Side-chain swaps in a minibinder against Cohnella RimI

The binder covered a stretch of strands, neighbouring loops and the end of a helix on RimI, the ribosomal protein S18 acetylase from an unclassified Cohnella. All structures and binding outcomes here were predicted by computation, and none was measured.

Target sequence: MAGAAIMNIKSATKLDAEIIAELNFQLIQDEGSNNPMNLVQLQDRILDWLGSGWSIDLLLAEEKIIGYAVYKLQPAPFEETELEVYIRQFYIDRNERNKGYGRGGINILKERRFGNVSTMIIDVLETNPEGRRFWEKVGFVPYYTNMRKPLH

Starting binder, 72 residues: MRLASLSPEDRREYLRRFFASYIVYRQENGEPPSEKLAKFLAKYLDKDDPELRSLFKAAFEVDDEEFEAYFQ

Folding the sequences together gives this model.
């Protein structure tokens, strides 16, 4: 039996910072990041993002918040009237996986938020191979590699 | 996706968010406002929306007379 996931999208406000911070905490763990921030610090950063030019949307299924996206639109480098979007974070609640919400979330963002956008840009950590696989499945291709050499 | 395809509510939110983001983008990158981008986006703007008017003027560094010129 197959049914289309019914999703909605809602602009986040400061009142949503706590639930977004909880999802961000899951993201940090799932991507294998060494980010040590606690929930209060994550909430404060989300409030800062809302005040500093980032766009944040809640992703909903059946009126339940199941994920979020943090992104910004900016001018494309060589196309004066087209934009590109940098997606800083995109996350589906760990307990809502494998229901089509990841692909559905990208699609609803494209339909309702990414007007006149030619390119979506993400970064994915090497410690997050499942995230890389997701992005490839929805059509992202590698562009460059950011490399590090620890000195101590 | 084309701006004309967005609902009026989604288009308003898109413009509000982009203008706010563009102000920050220009400050961070030291870039002057793009007149071509302003002309393009003005086609989708309700010029009588005070929030969008204020953001457009800030985003493109125009005064009231220059703003009105985008709407003939």
């Amino acid at each position: 039996m197959a049914g289309a996931a019914i999703m909605n999208i809602k602009s986040a406000t400061k009142l949503d910072a706590e639930i977004i911070a909880e999802l961000n905490f899951q993201l940090i763990q799932d991507e294998g990041s060494n980010n040590p921030m606690n929930l209060v610090q994550l909430q404060d950063r989300i409030l800062d993002w809302l005040g500093s030019g980032w766009s944040i949307d809640l992703l909903l299924a059946e009126e339940k918040i199941i994920g979020y996206a943090v992104y910004k639109l900016q001018p494309a480098p060589f196309e004066e009237t087209e934009l590109e979007v940098y997606i800083r974070q995109f996350y589906i609640d760990r307990n809502e996986r494998n229901k089509g919400y990841g692909r559905g979330g990208i699609n609803i963002l494209k339909e309702r938020r990414f007007g006149n956008v030619s390119t979506m840009i993400i970064d994915v950590l090497e410690t997050n191979p499942e995230g890389r696989r997701f992005w490839e499945k929805v059509g992202f291709v590698p562009y460059y590699t950011n490399m590090r050499k620890p000195l101590h | 996706m084309r701006l004309a395809s967005l609902s009026p509510e989604d288009r308003r939110e898109y413009l509000r968010r982009f203008f706010a983001s563009y102000i920050v983008y220009r400050q961070e990158n030291g870039e002057p406002p793009s007149e071509k981008l302003a002309k393009f986006l003005a086609k989708y703007l309700d010029k009588d929306d005070p929030e969008l008017r204020s953001l457009f003027k800030a985003a493109f560094e125009v005064d009231d007379e220059e703003f009105e010129a985008y709407f003939q």

The binder's first helix lay across the strands, its N-terminal loop ran beside target Glu111 to Asn116, and its second helix met the loop bearing target Glu80 and Thr81.

Step 1. With leucine in place of Arg17 and glutamate in place of Lys36, the binder was predicted to be far inferior, with no reliable pose. In the first helix, Arg17 had hydrogen-bonded to target Ser11, Tyr71 and the Ile56 backbone and paired with Asp57, while Lys36 had paired with target Glu80. Leucine cannot make such bonds and glutamate could repel Glu80, so either swap may have been responsible.

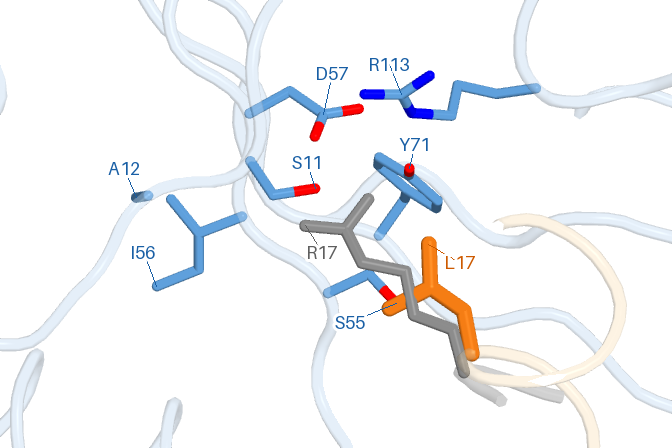
Leucine (orange) in place of Arg17 (gray), with target residues including Ser11, Asp57 and Tyr71 in blue. Throughout, dashed lines are the polar contacts of just the one model drawn; the description keeps to bonds found in a majority of the models.

Step 2. Carrying lysine in place of Met1 and asparagine in place of Leu37, the modelled complex appeared less stable than the best design so far. Met1 had rested on target Glu111 and made a backbone hydrogen bond with Asn116, whereas lysine held no lasting contact. Position 37, in the second helix, traded packing on target Thr81 for contacts with Glu80. Neither swap was tested alone.

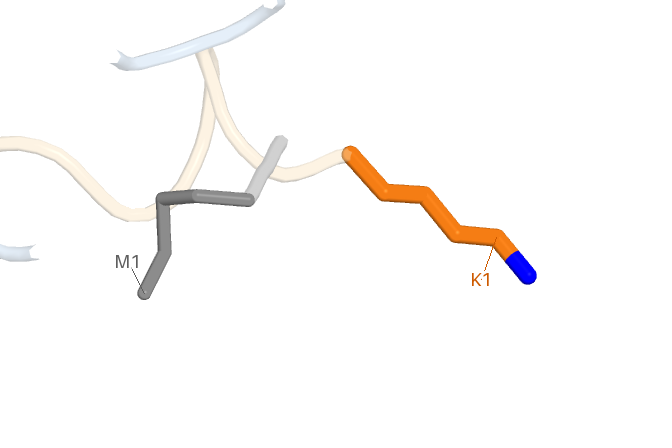
Lysine in place of Met1, with the old binder overlaid on the new pose and no target residue near enough to draw.

Step 3. Glutamate in place of Ala4, with leucine in place of Glu31, roughly matched the best design so far in prediction and was not kept. Neither loop position engaged the target before or after. Target Glu80 exchanged its salt bridge with binder Lys36 for a hydrogen bond with Ser34, suggesting that this bridge was dispensable.

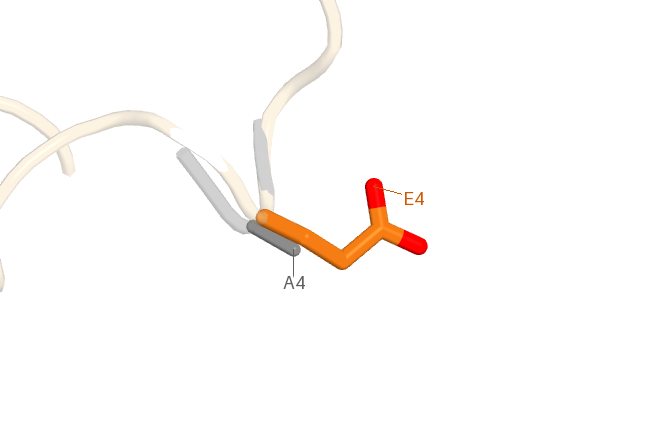
Glutamate in place of Ala4, with no target residue near enough to draw.

Step 4. With glutamate in place of Tyr22, the predicted binder proved far inferior and could not be placed with confidence. The tyrosine, in the first helix, had lain against target Pro75. Aromatic rings pack well on proline, and a small charged side chain probably could not supply that surface.

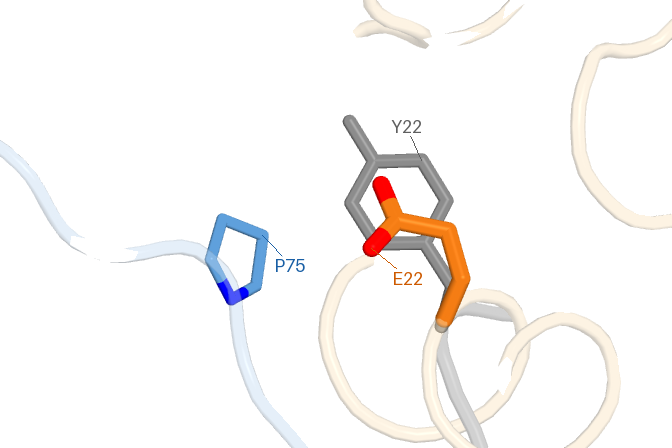
Glutamate in place of Tyr22, beside target Pro75.

Step 5. Carrying proline in place of Val24, the complex appeared less stable in the model. Valine had only grazed target Ser52 and Gly53, and proline still brushed Ser52. These contacts and the loss of binder Lys36's bridge explained little, but proline lacks a backbone amide hydrogen and may have distorted the first helix.

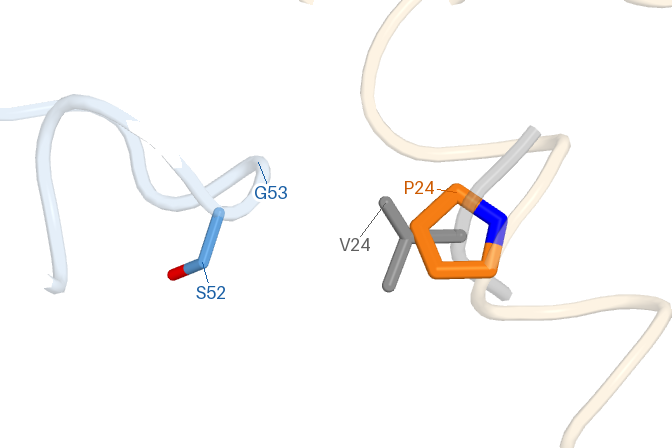
Proline in place of Val24, near target Ser52 and Gly53.

Step 6. Lysine in place of Ser21 fell far short of the best design so far in prediction. Serine had hydrogen-bonded to the backbone of target Leu73; lysine reached instead to the backbones of Leu50, Ser52 and Trp54. Binder Tyr14, Arg17 and Phe18 lost their packing on target Leu83, Ser55 and Leu73, respectively, suggesting that the longer side chain had unseated the helix.

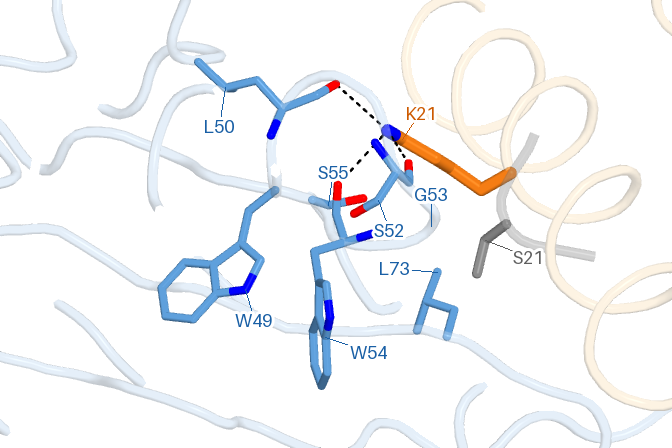
Lysine in place of Ser21, with target residues including Leu50, Ser52, Trp54 and Leu73.

Step 7. With proline in place of Ser21 and phenylalanine in place of Tyr25, the binder was computed to be far inferior, and its pose was uncertain. Phenylalanine retained the kind of ring that had packed on target Gln74 and Pro75. Proline removed the hydroxyl near target Leu73 and could kink the helix, making it the likelier, though unproven, cause.

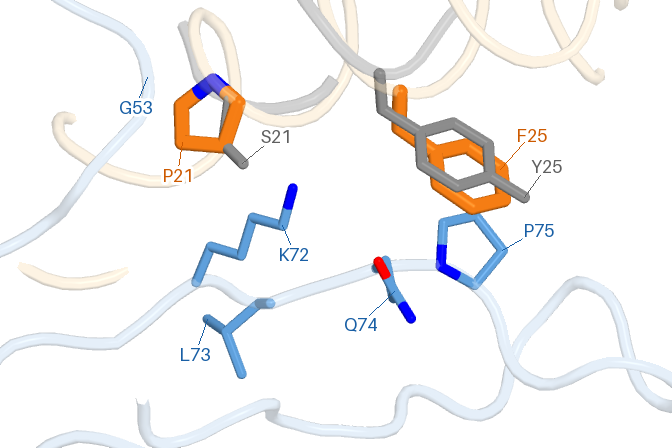
Proline in place of Ser21 and phenylalanine in place of Tyr25, near target Leu73, Gln74 and Pro75.

Step 8. Carrying serine in place of Asp10, the predicted complex appeared far less stable and had no dependable arrangement. Early in the first helix, Asp10 had formed salt bridges with both target Arg112 and Arg113. Neutral serine presumably left this positive patch without a counter-charge.

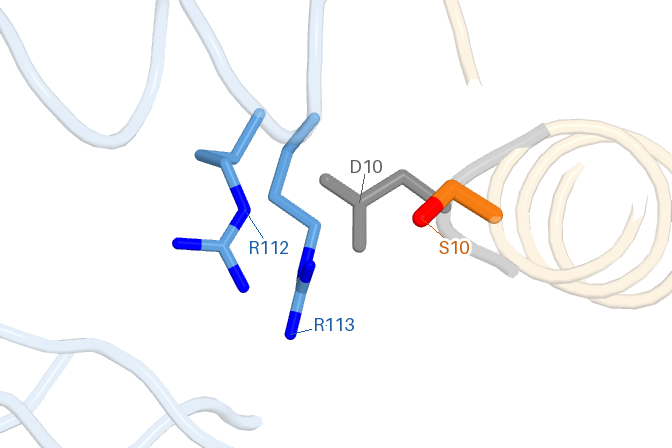
Serine in place of Asp10, beside target Arg112 and Arg113.

Step 9. Glutamate in place of Arg17 underperformed by a wide margin in prediction, leaving no trustworthy pose. Although the swap removed a positive charge near target Arg113, it put a negative one near Asp57. A carboxylate also cannot donate hydrogen bonds as arginine does, which may have compounded the repulsion.

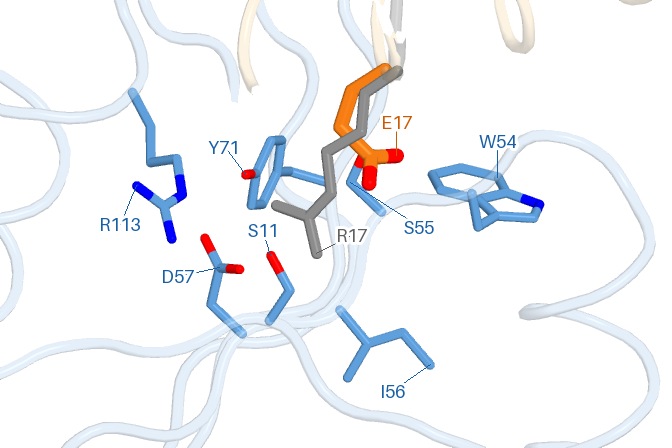
Glutamate in place of Arg17, with target residues including Ser11, Asp57, Tyr71 and Arg113.

Step 10. With phenylalanine in place of Tyr14, the binder was predicted to be superior and became the best design so far. The ring, in the first helix, still packed on target Leu73, Leu83 and Gly115, but the hydrogen bond to the Gly115 backbone was gone. This largely nonpolar site may have suited a ring with no hydroxyl to bury. Elsewhere, binder Ser34 bonded to target Glu80, and Lys36 switched its bridge to Glu79.

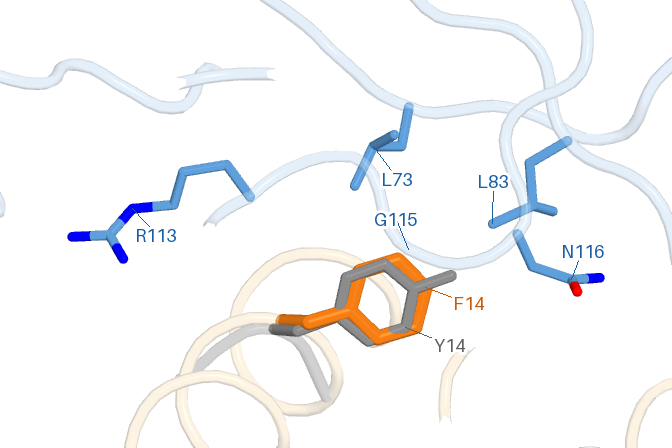
Phenylalanine in place of Tyr14, with target residues including Leu73, Leu83 and Gly115.

Step 11. Carrying lysine in place of Glu13 and glutamine in place of Phe14, the modelled complex appeared far less stable, with no credible placement. Glu13 had hydrogen-bonded to target Ser11, and Phe14 had covered target Leu73 and Leu83. A positive charge near target Arg113 or a polar amide against the leucines could each have been costly.

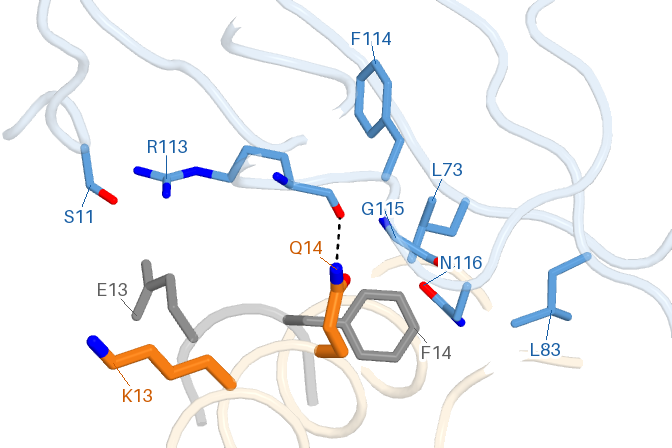
Lysine in place of Glu13 and glutamine in place of Phe14, near target Ser11, Leu73, Leu83 and Arg113.

Step 12. Valine in place of Leu6 underperformed the best design so far in prediction. From the N-terminal loop, leucine had packed on target Arg112, whereas valine only skimmed Glu111. The shorter side chain probably could not reach the arginine's nonpolar stem.

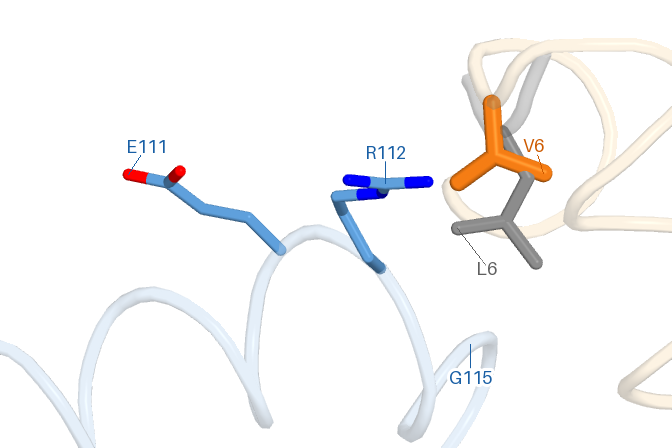
Valine in place of Leu6, near target Glu111, Arg112 and Gly115.

Step 13. With leucine in place of Arg17 and arginine in place of Phe18, the computed binder proved far inferior and found no convincing pose. Leucine again could not bond to target Ser11 or Tyr71, and a charged group replaced the ring that had packed on target Leu73, Gln74 and Leu83. Either mismatch might have sufficed.

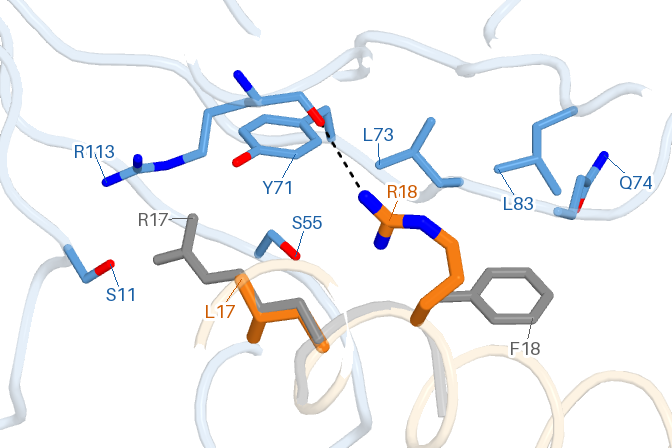
Leucine in place of Arg17 and arginine in place of Phe18, near target Ser11, Tyr71, Leu73 and Leu83.

Step 14. Carrying aspartate in place of Glu61, the predicted complex appeared about as stable as the best design so far, which was retained. This loop position had no steady target contact in either form. Binder Ser34 and Lys36 lost their bonds to target Glu80 and Glu79 at no evident cost.

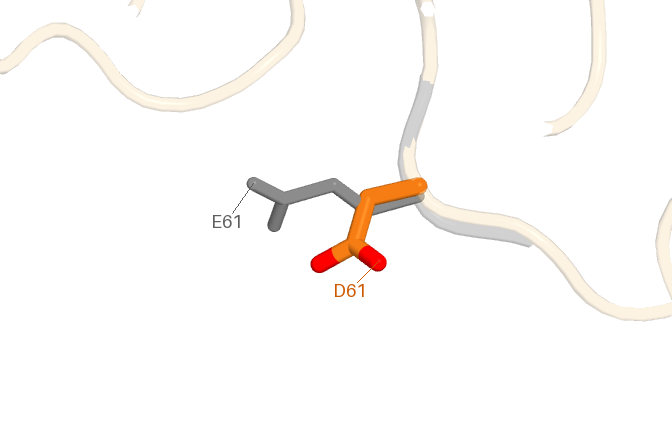
Aspartate in place of Glu61, with no target residue near enough to draw.

Step 15. Glutamine in place of Met1, with asparagine in place of Arg17, outperformed the best design so far in prediction, and both swaps were carried forward. Gln1 kept methionine's contacts and added a hydrogen bond to the backbone of target Glu111. Asn17 gave up the bonds to target Ser11, Ile56 and Asp57, but hydrogen-bonded to Ser55 and Tyr71 and placed no positive charge near Arg113, on which binder Glu13 now packed. Either swap, or both, may have helped.

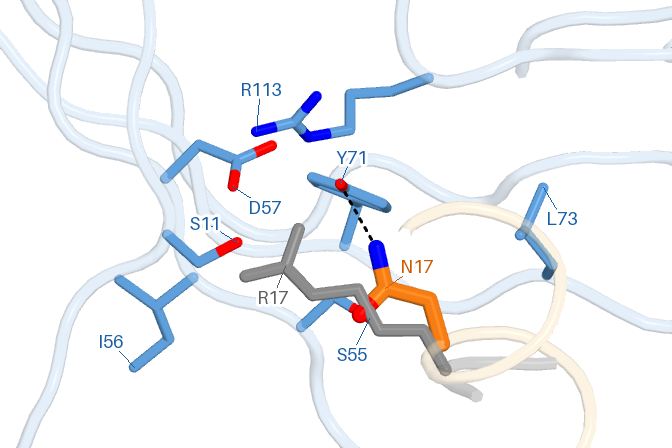
Asparagine in place of Arg17, with target residues including Ser55, Asp57, Tyr71 and Arg113.

Step 16. With tyrosine in place of Asn17 and glutamine in place of Ala20, the binder was predicted to be about equivalent, and neither swap was kept. Tyr17 hydrogen-bonded to target Ser11, Asp57 and the Ile56 backbone and packed on Ser55, Asp57, Tyr71 and Arg113. Position 20 only grazed target Gly53 either way. The broader contacts brought no net gain, but suggested that the site accepted neutral hydrogen-bond donors of quite different sizes.

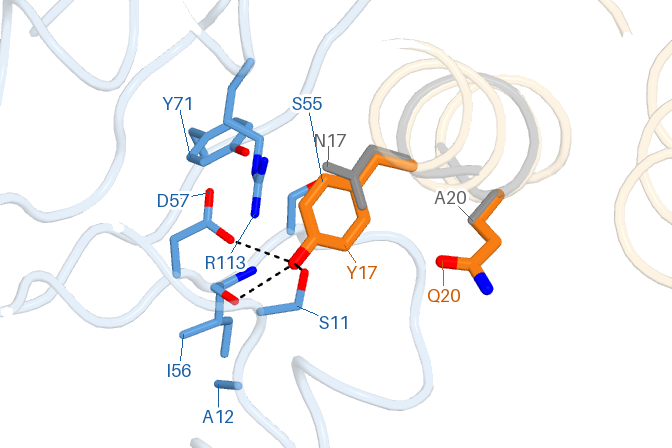
Tyrosine in place of Asn17 and glutamine in place of Ala20, with target residues including Ser11, Ser55, Asp57 and Tyr71.

The best design overall came from step 15 and carried Gln1, Phe14 and Asn17. It was predicted to bind far better than the starting binder, with a confidently modelled interface.

Final binder: QRLASLSPEDRREFLRNFFASYIVYRQENGEPPSEKLAKFLAKYLDKDDPELRSLFKAAFEVDDEEFEAYFQ

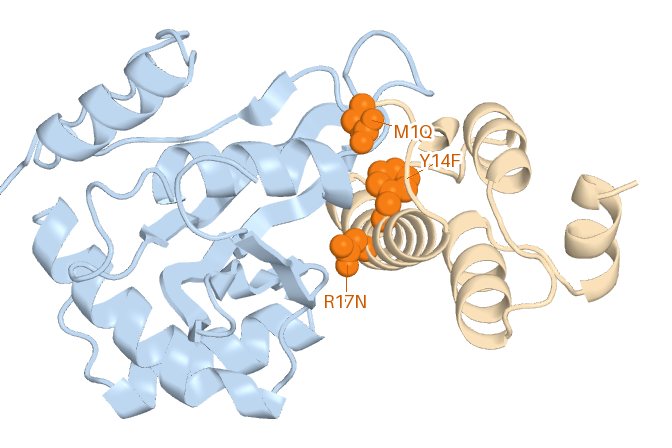
The final complex, with the target in pale blue, the binder in pale orange and side chains that differ from the start as orange spheres.

The predictions favored a first helix with aromatic rings at binder positions 14 and 18 over target Leu73 and Leu83, and at 22 and 25 against Pro75. Phenylalanine was preferred to tyrosine at 14, while the case for rings at 18 and 25 rested mainly on their contacts. Also favored were aspartate at 10 facing target Arg112 and Arg113, leucine at 6 reaching Arg112, and a small serine at 21 bonding to the Leu73 backbone. The best design paired a neutral hydrogen-bond donor at 17, beside target Ser55 and Tyr71, with glutamine at 1 against Glu111.

The models argued against prolines in the first helix, lysine at 21, glutamate at 17 or 22, and shortening Leu6 or neutralizing Asp10. Leucine at 17 and polar replacements for the rings at 14 and 18 also fared badly, though only in paired swaps. Binder loop positions 4, 31 and 61 and the salt bridges to target Glu79 and Glu80 appeared to matter little.